# A nanobody against an RTX toxin-activating lysine-acyltransferase

The target, an RTX toxin-activating lysine-acyltransferase from *Sedimenticola*: MKQKELRIVMPQRGDVVNEAEVLGASVWLWMHSNRHRLMTLHHLNQMLLPVIRQGQYVLAFEAGKPVFFFSWAYFDVAAEQRWLADPDRLFEEADWNSGDRAWLIDWVAPFGHSRRMRYLLDEALFPHSCIRLLSRNASGCRARILQHRGRKVTRDEARAYFAARPLPLPGMNTFARTVNTGHQG

The starting nanobody: EVQLAESGGGLVEPGGSLRLSCAASGRTFSINSLGWGRQAPGKQRELVATISKRGSASYVDSVKGRFTISRDNAKNTVYLQMNSLKPEDTAVYYCNAAVRERGLFQSDSWGQGTQVTVSS

Predicted complex (target, then binder):
């Protein structure tokens, strides 16, 4: 009994895509996600379309069905500061690809594929990469910054990566922590 | 894939100034940011300044107010103006590019380095 194979679409590695088809698959995933189905067409235009147009996503299919969508932005310092001050605020499209600070924008896995996709991202797709993400508590009134490293990034390499990209200081009700397993120096 | 060529290092007295230059070539469309790092003897390399294509600059605390990073996008060239130099600034200075690559969000590309020595 084998796991069903995943078909991965990732424009950053050179896969050829039709943006309308990606949008359709992404919206289908949103409709099956408890959090995303409550979002408006305005949210779709502001948070989904820019990363699709920039090609900054991974889309996975299982047996022809969309099962997973992961997106990210590359912020410069100014765009990062605005993002962290108000993550729901509208940005110009160019902000999403403005600099070298990678941030998770969205993670949509409504059919239980999160663990499998995290393993695939860490081992095969982004084993040498670091990224930050904004994790909100259940009430949504507090947020925490998490720092993640791929499997082939050493603890020291991750520390250097994030130290080179220091977080903006005050005006946020958040806190940072270094990578998720034993990464404290 | 991205080639970085530094120049401008040398010997300078404490309190003096130097300007470093770095020309980027190759797949420059993939560059997310340009920057400068340094490695003092017996220490790990640290990135001290970065600048985005829109001119948004970031500095580590130890060089704020003394160092200024700038770039010329038409020439794909980044500069580091170093003023009020101190002996602790002595290091090999490396040009840096944060580059998008297939299978990675981003990786760092480094030049060969140029020596800066601050001594009396």

Residues are numbered sequentially along each chain, not by an antibody scheme. All structures and binding effects described here were computed, and none was measured.

## The site

The nanobody's CDR3 lay across a largely hydrophobic target patch that included Trp72, Tyr74, Phe126 and Ile131. Around it were polar target residues, among them Gln12, Asn97, Asp100 and Arg165. CDR1 sat against target Gly99 and Asp100, CDR2 near target Asp76, and the framework against target Ala164.

## The CDR3 tip and CDR1

The first design put isoleucine in place of Leu104 in CDR3 and was predicted to bind worse than the start. The leucine had rested against target His128, with its backbone hydrogen-bonded to target Gln12. The variant could not be placed reliably, so the cause was unclear, though branching next to the backbone may have constrained the loop.

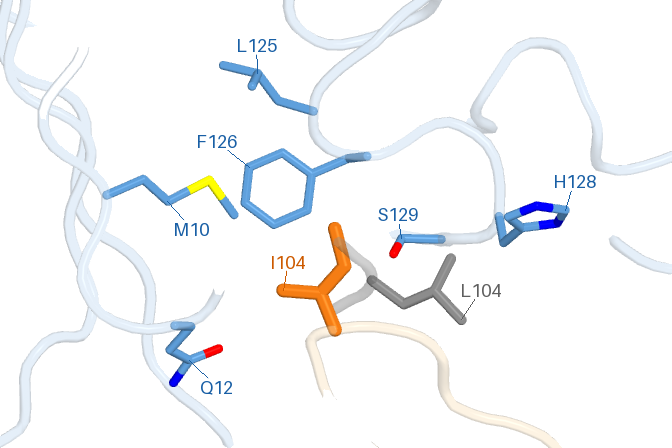
Isoleucine (orange) in place of Leu104 (gray), with target residues in blue, including Gln12, Phe126 and His128. These views use one predicted model apiece and draw its polar contacts as dashes; the discussion ignores those that don't recur across predictions.

With valine in place of Ser33 in CDR1, computed binding went up, and this became the best design so far. Serine had hydrogen-bonded to target Asp100, whereas valine lay against both Gly99 and Asp100, and the nanobody shifted. Binder Asn32 left those two residues, and binder Ser52 lost its bond to target Asp76. In exchange, framework Gln44 met target Ala163, while framework Leu47 touched target Arg165 and made a backbone hydrogen bond with Ala164. The gain probably came from this reseating as much as from valine itself.

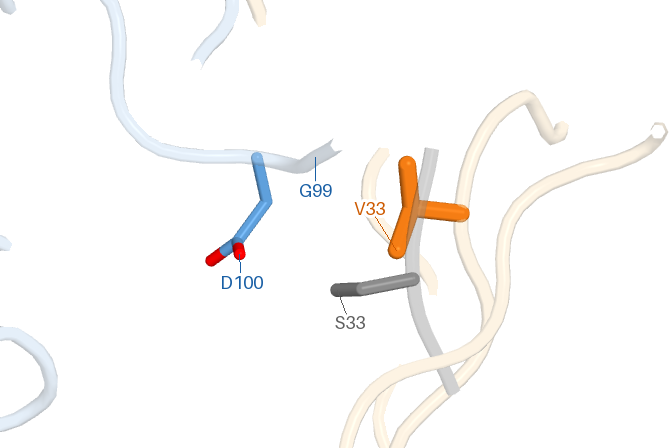
Valine in place of Ser33, beside target Gly99 and Asp100.

## The charged residues of CDR3 and their surroundings

Lysine in place of Arg100 in CDR3 was predicted to weaken binding greatly. Arginine had lain against target Tyr74 and hydrogen-bonded to Asn97 and the Gly99 backbone. Lysine kept only the tyrosine contact, and framework Trp110 came away from target Ala164. Charge alone was evidently insufficient, probably because a single amine cannot span several partners as a guanidinium group can.

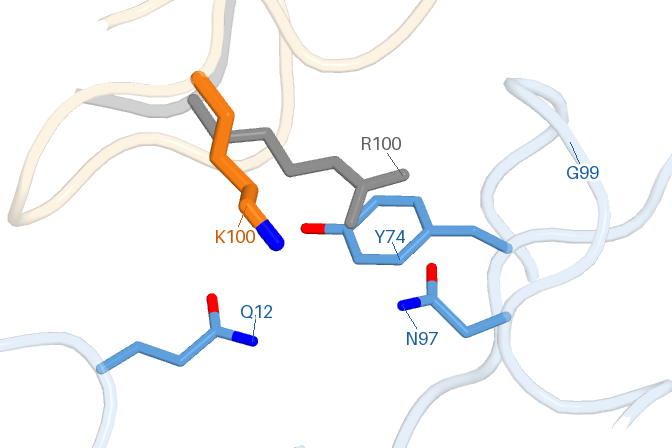
Lysine in place of Arg100, with target Tyr74, Asn97 and Gly99.

The next design had asparagine in place of Thr50 in CDR2 and isoleucine in place of Asp108 in CDR3. Its predicted affinity was far lower. Position 50 only grazed the target with either residue, but the aspartate had formed a salt bridge with target Arg165, which isoleucine could not. The pose moved, bringing binder Leu104 onto target Trp72 and undoing the new framework contacts. The lost bridge was the likelier cause, though the replacements were not separated.

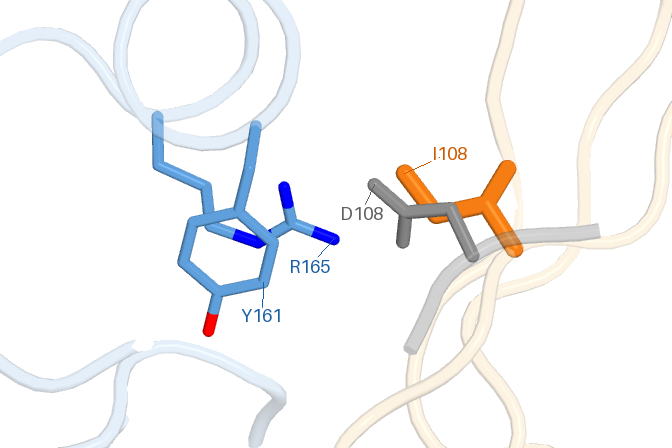
Isoleucine in place of Asp108, near target Tyr161 and Arg165.

Threonine in place of Ala57 in CDR2 made the nanobody less likely to bind, by the model. Alanine had no lasting contact and threonine merely brushed target Asp76, so the contacts did not explain the loss.

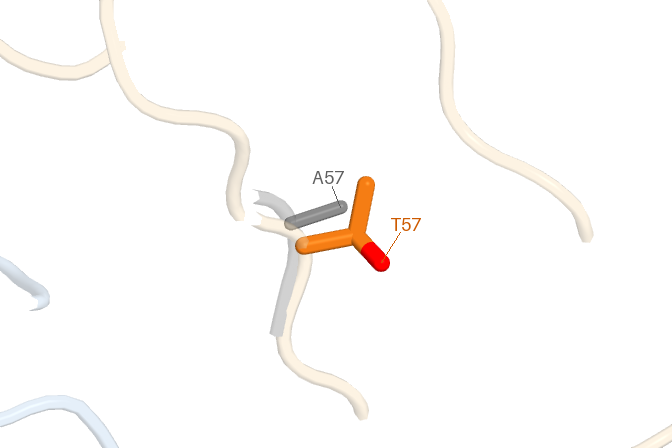
Threonine in place of Ala57, with no target residue near enough to draw.

A design with methionine in place of Leu34 in CDR1 and glutamine in place of Leu104 was predicted to bind better and became the best design so far. Neither residue at 34 engaged the target. Leu104, which by then lay against target Leu125 and Phe126, gave way to a glutamine whose backbone bonded to target Gln12. Binder Arg102 gained contact with target Arg13, including a hydrogen bond to its backbone, and the backbone of binder Phe105 bonded to target Tyr74. This suggested a better-seated CDR3, but either replacement could have been responsible.

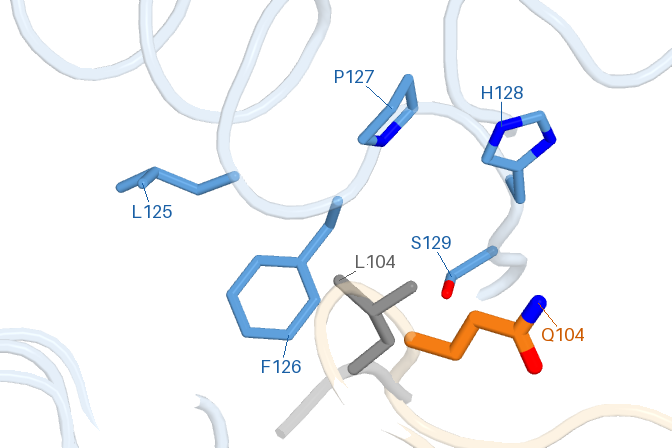
Glutamine in place of Leu104, near target Leu125, Phe126 and His128.

Computed binding went down sharply with leucine in place of Tyr59 in CDR2 and isoleucine in place of Asp108. No dependable pose emerged. The tyrosine had only skimmed target Val77, so suspicion again fell on removing the partner of target Arg165.

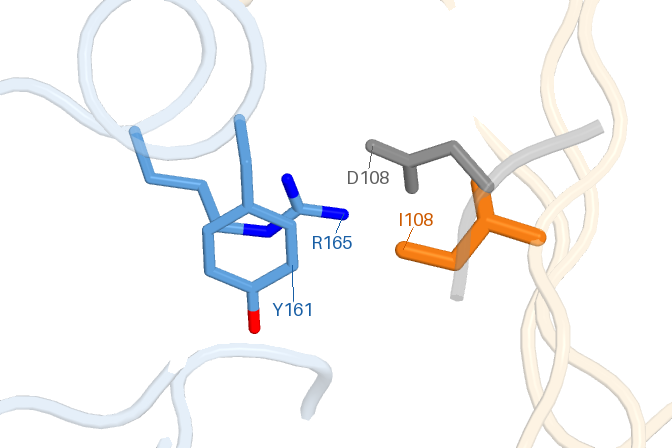
Isoleucine in place of Asp108, laid onto the earlier pose beside target Tyr161 and Arg165.

Glutamate in place of Asp108, on its own, was predicted to bind far worse. The salt bridge to target Arg165 survived, but binder Phe105 lost its backbone bonds to target Tyr74 and Ser129 and its contact with Ile131. Accommodating one extra methylene may have pulled CDR3 out of register.

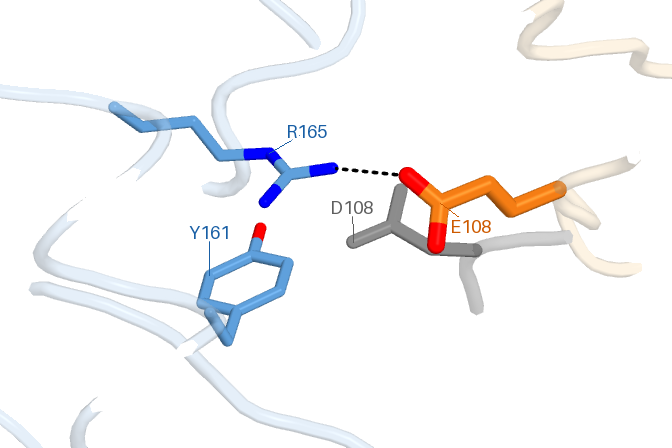
Glutamate in place of Asp108, with target Tyr161 and Arg165.

Lysine in place of Arg100, now in the design carrying Gln104, gave a much lower predicted affinity. Arginine's contacts with target Tyr74, Asn97 and Gly99 gave way to glancing ones with Gln12, Gln56 and Asn97. Binder Gln104 and Gln106 also lost their bonds to target Gln12 and Asp100, respectively, suggesting that the arginine steadied the whole loop.

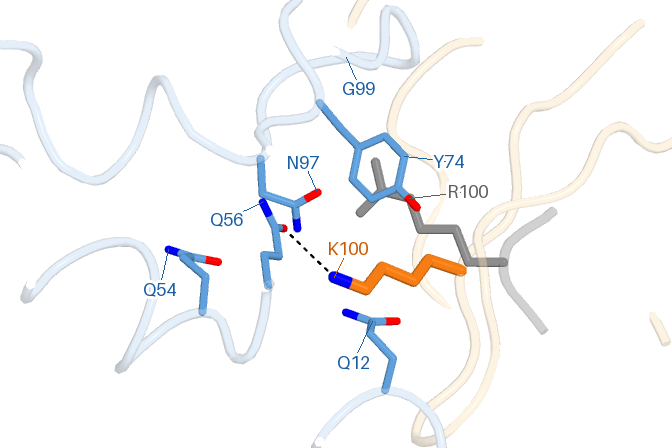
Lysine in place of Arg100, among target Gln12, Gln56, Tyr74, Asn97 and Gly99.

## The patch around target Trp72

Proline in place of Phe105 in CDR3 was predicted to weaken binding. The phenylalanine had nestled among target Phe70, Trp72, Phe126, Ser129 and Ile131, its backbone bonding to Gln12, Tyr74 and Ser129. Proline reached only His128 and Ser129, and binder Arg102 lost hold of target Arg13. With a short ring and no backbone NH, proline probably could neither fill the patch nor sustain those bonds.

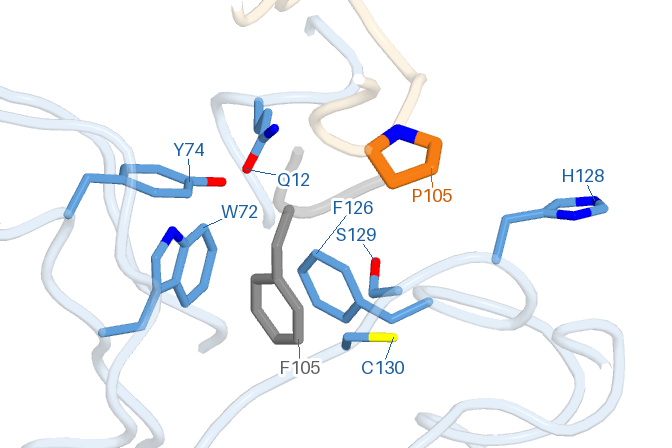
Proline in place of Phe105, near target Trp72, Tyr74, His128 and Ser129.

With leucine in place of Phe105, the nanobody was more likely to bind, by the model, and this became the best design so far. Leucine gave up target Phe70 and the bond to Gln12, but kept the other side-chain contacts and the backbone bonds to Tyr74 and Ser129. An aromatic ring was apparently unnecessary, and the smaller hydrophobe may have fitted more easily, although no new contact accounted for the gain.

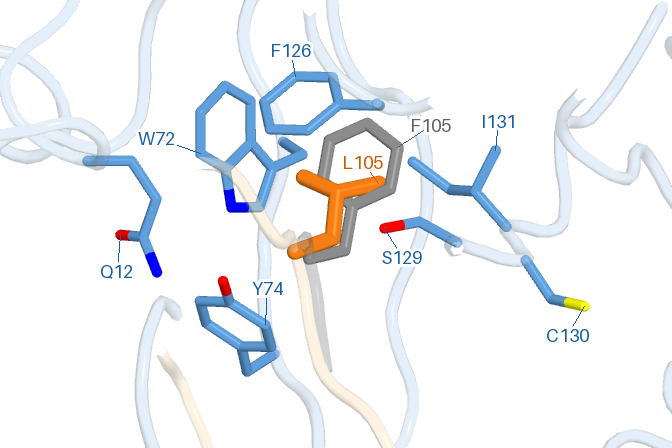
Leucine in place of Phe105, among target Trp72, Tyr74, Phe126, Ser129 and Ile131.

## CDR2 and the rim of the site

Aspartate in place of Ser58 in CDR2, together with asparagine in place of Asp108, was predicted to bind far worse. The model found no convincing placement. Ser58 had touched target Asp76 and bonded to the Val77 backbone, so an aspartate there risked repulsion, while asparagine removed the charge facing target Arg165. Either could have done the damage.

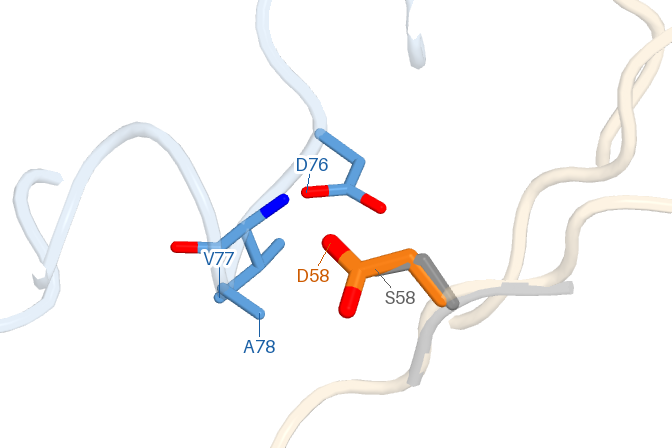
Aspartate in place of Ser58, laid onto the earlier pose beside target Asp76, Val77 and Ala78.

Threonine in place of Asn32 in CDR1 and glutamine in place of Glu101 in CDR3 left predicted affinity about the same, and the pair was not kept. Position 32 lost a faint contact with target Asn97, and position 101 still just brushed target Gln12. Both seemed peripheral.

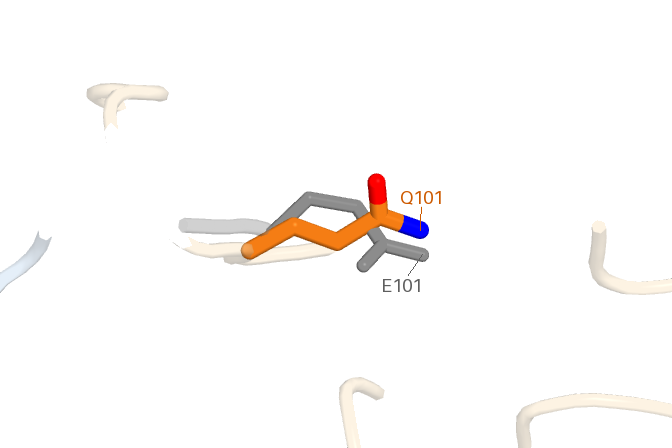
Glutamine in place of Glu101, with no target residue near enough to draw.

## CDR3 between target Trp72 and Arg165

Computed binding was essentially unchanged with isoleucine in place of Leu105, so leucine stayed. Isoleucine preserved the same contacts and backbone bonds and also lay against target Tyr74. The patch appeared to accept either shape of aliphatic side chain.

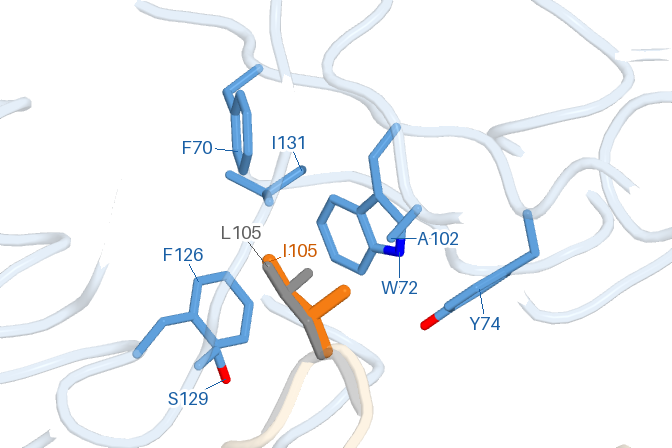
Isoleucine in place of Leu105, among target Trp72, Tyr74, Phe126 and Ile131.

Leucine in place of Ser56 in CDR2, combined with threonine in place of Leu105, was predicted to weaken binding severely. Position 56 traded a light touch on target Asp76 for contact with Ala78. Threonine still met target Tyr74, Phe126 and Ser129, hydrogen-bonding to the serine, but lost Trp72, Ile131 and the backbone bond to Tyr74. It was plausibly too small and polar, though its effect was not isolated.

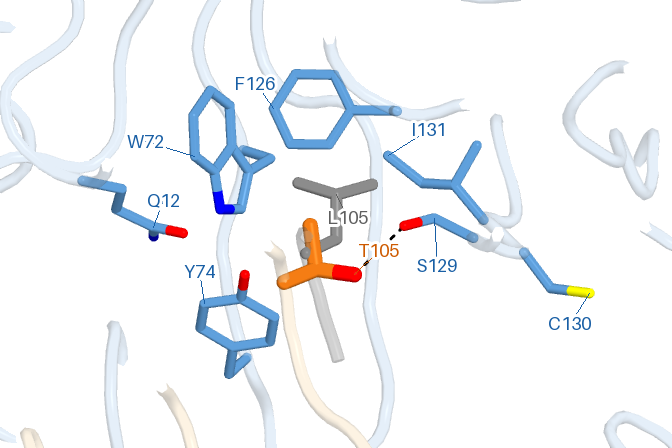
Threonine in place of Leu105, near target Trp72, Phe126, Ser129 and Ile131.

Predicted affinity was lower with methionine in place of Ala98 and proline in place of Leu105, both in CDR3. Methionine made fuller contact with target Asp100, but proline left the patch for target Gln12. The nanobody shifted, bonding its Asn32 to target Asn97 and its Ser52 to target Asp76, while losing framework contacts along target Ala163 to Arg165. This fitted the earlier proline result, although methionine may have contributed.

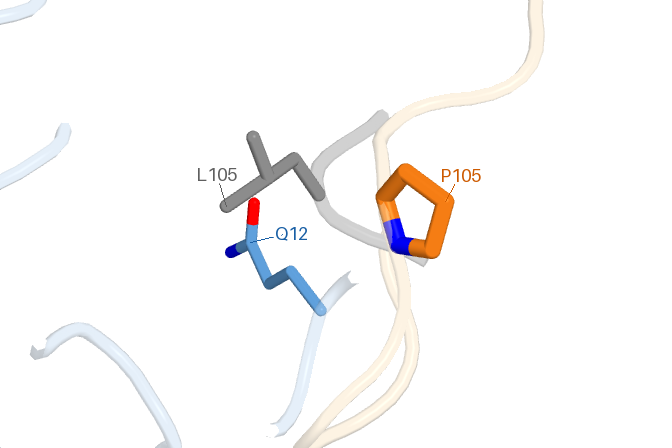
Proline in place of Leu105, beside target Gln12, with the old binder laid onto the new pose.

Glutamate in place of Asp108, this time alongside Leu105, made the nanobody far less likely to bind, by the model. No trustworthy pose remained in which to examine the bridge to target Arg165. As before, the longer acid was no substitute for aspartate.

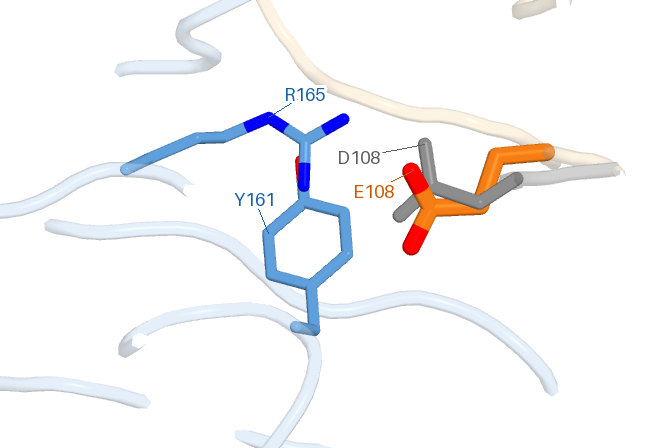
Glutamate in place of Asp108, laid onto the earlier pose near target Tyr161 and Arg165.

## The whole interface

The best design overall carried Val33, Met34, Gln104 and Leu105. It was predicted to bind far better than the start, with a confidently modelled interface.

Its sequence: EVQLAESGGGLVEPGGSLRLSCAASGRTFSINVMGWGRQAPGKQRELVATISKRGSASYVDSVKGRFTISRDNAKNTVYLQMNSLKPEDTAVYYCNAAVRERGQLQSDSWGQGTQVTVSS

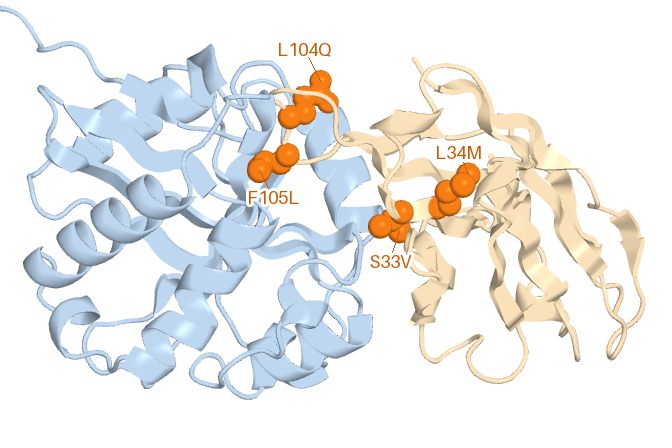
The final complex, with the target pale blue, the binder pale orange and the changed side chains as orange spheres.

## What this target wants

The predictions favored an interface carried by three CDR3 positions. Binder position 105 needed a sizeable hydrophobe, leucine or isoleucine, against target Trp72, Phe126 and Ile131, with a backbone able to bond to Tyr74 and Ser129. Position 100 needed arginine to bridge target Tyr74, Asn97 and Gly99. Position 108 needed aspartate, apparently for both its charge and its length, opposite target Arg165.

Valine at binder position 33 supported a pose with the framework against target Ala163 to Arg165, and Gln104 with Met34 was favored as a pair. The predictions argued against lysine at 100, glutamate at 108, proline at 105, isoleucine at 104 and threonine at 57. Neutral residues at 108 and threonine at 105 also looked worth avoiding, though they were tried only alongside other replacements.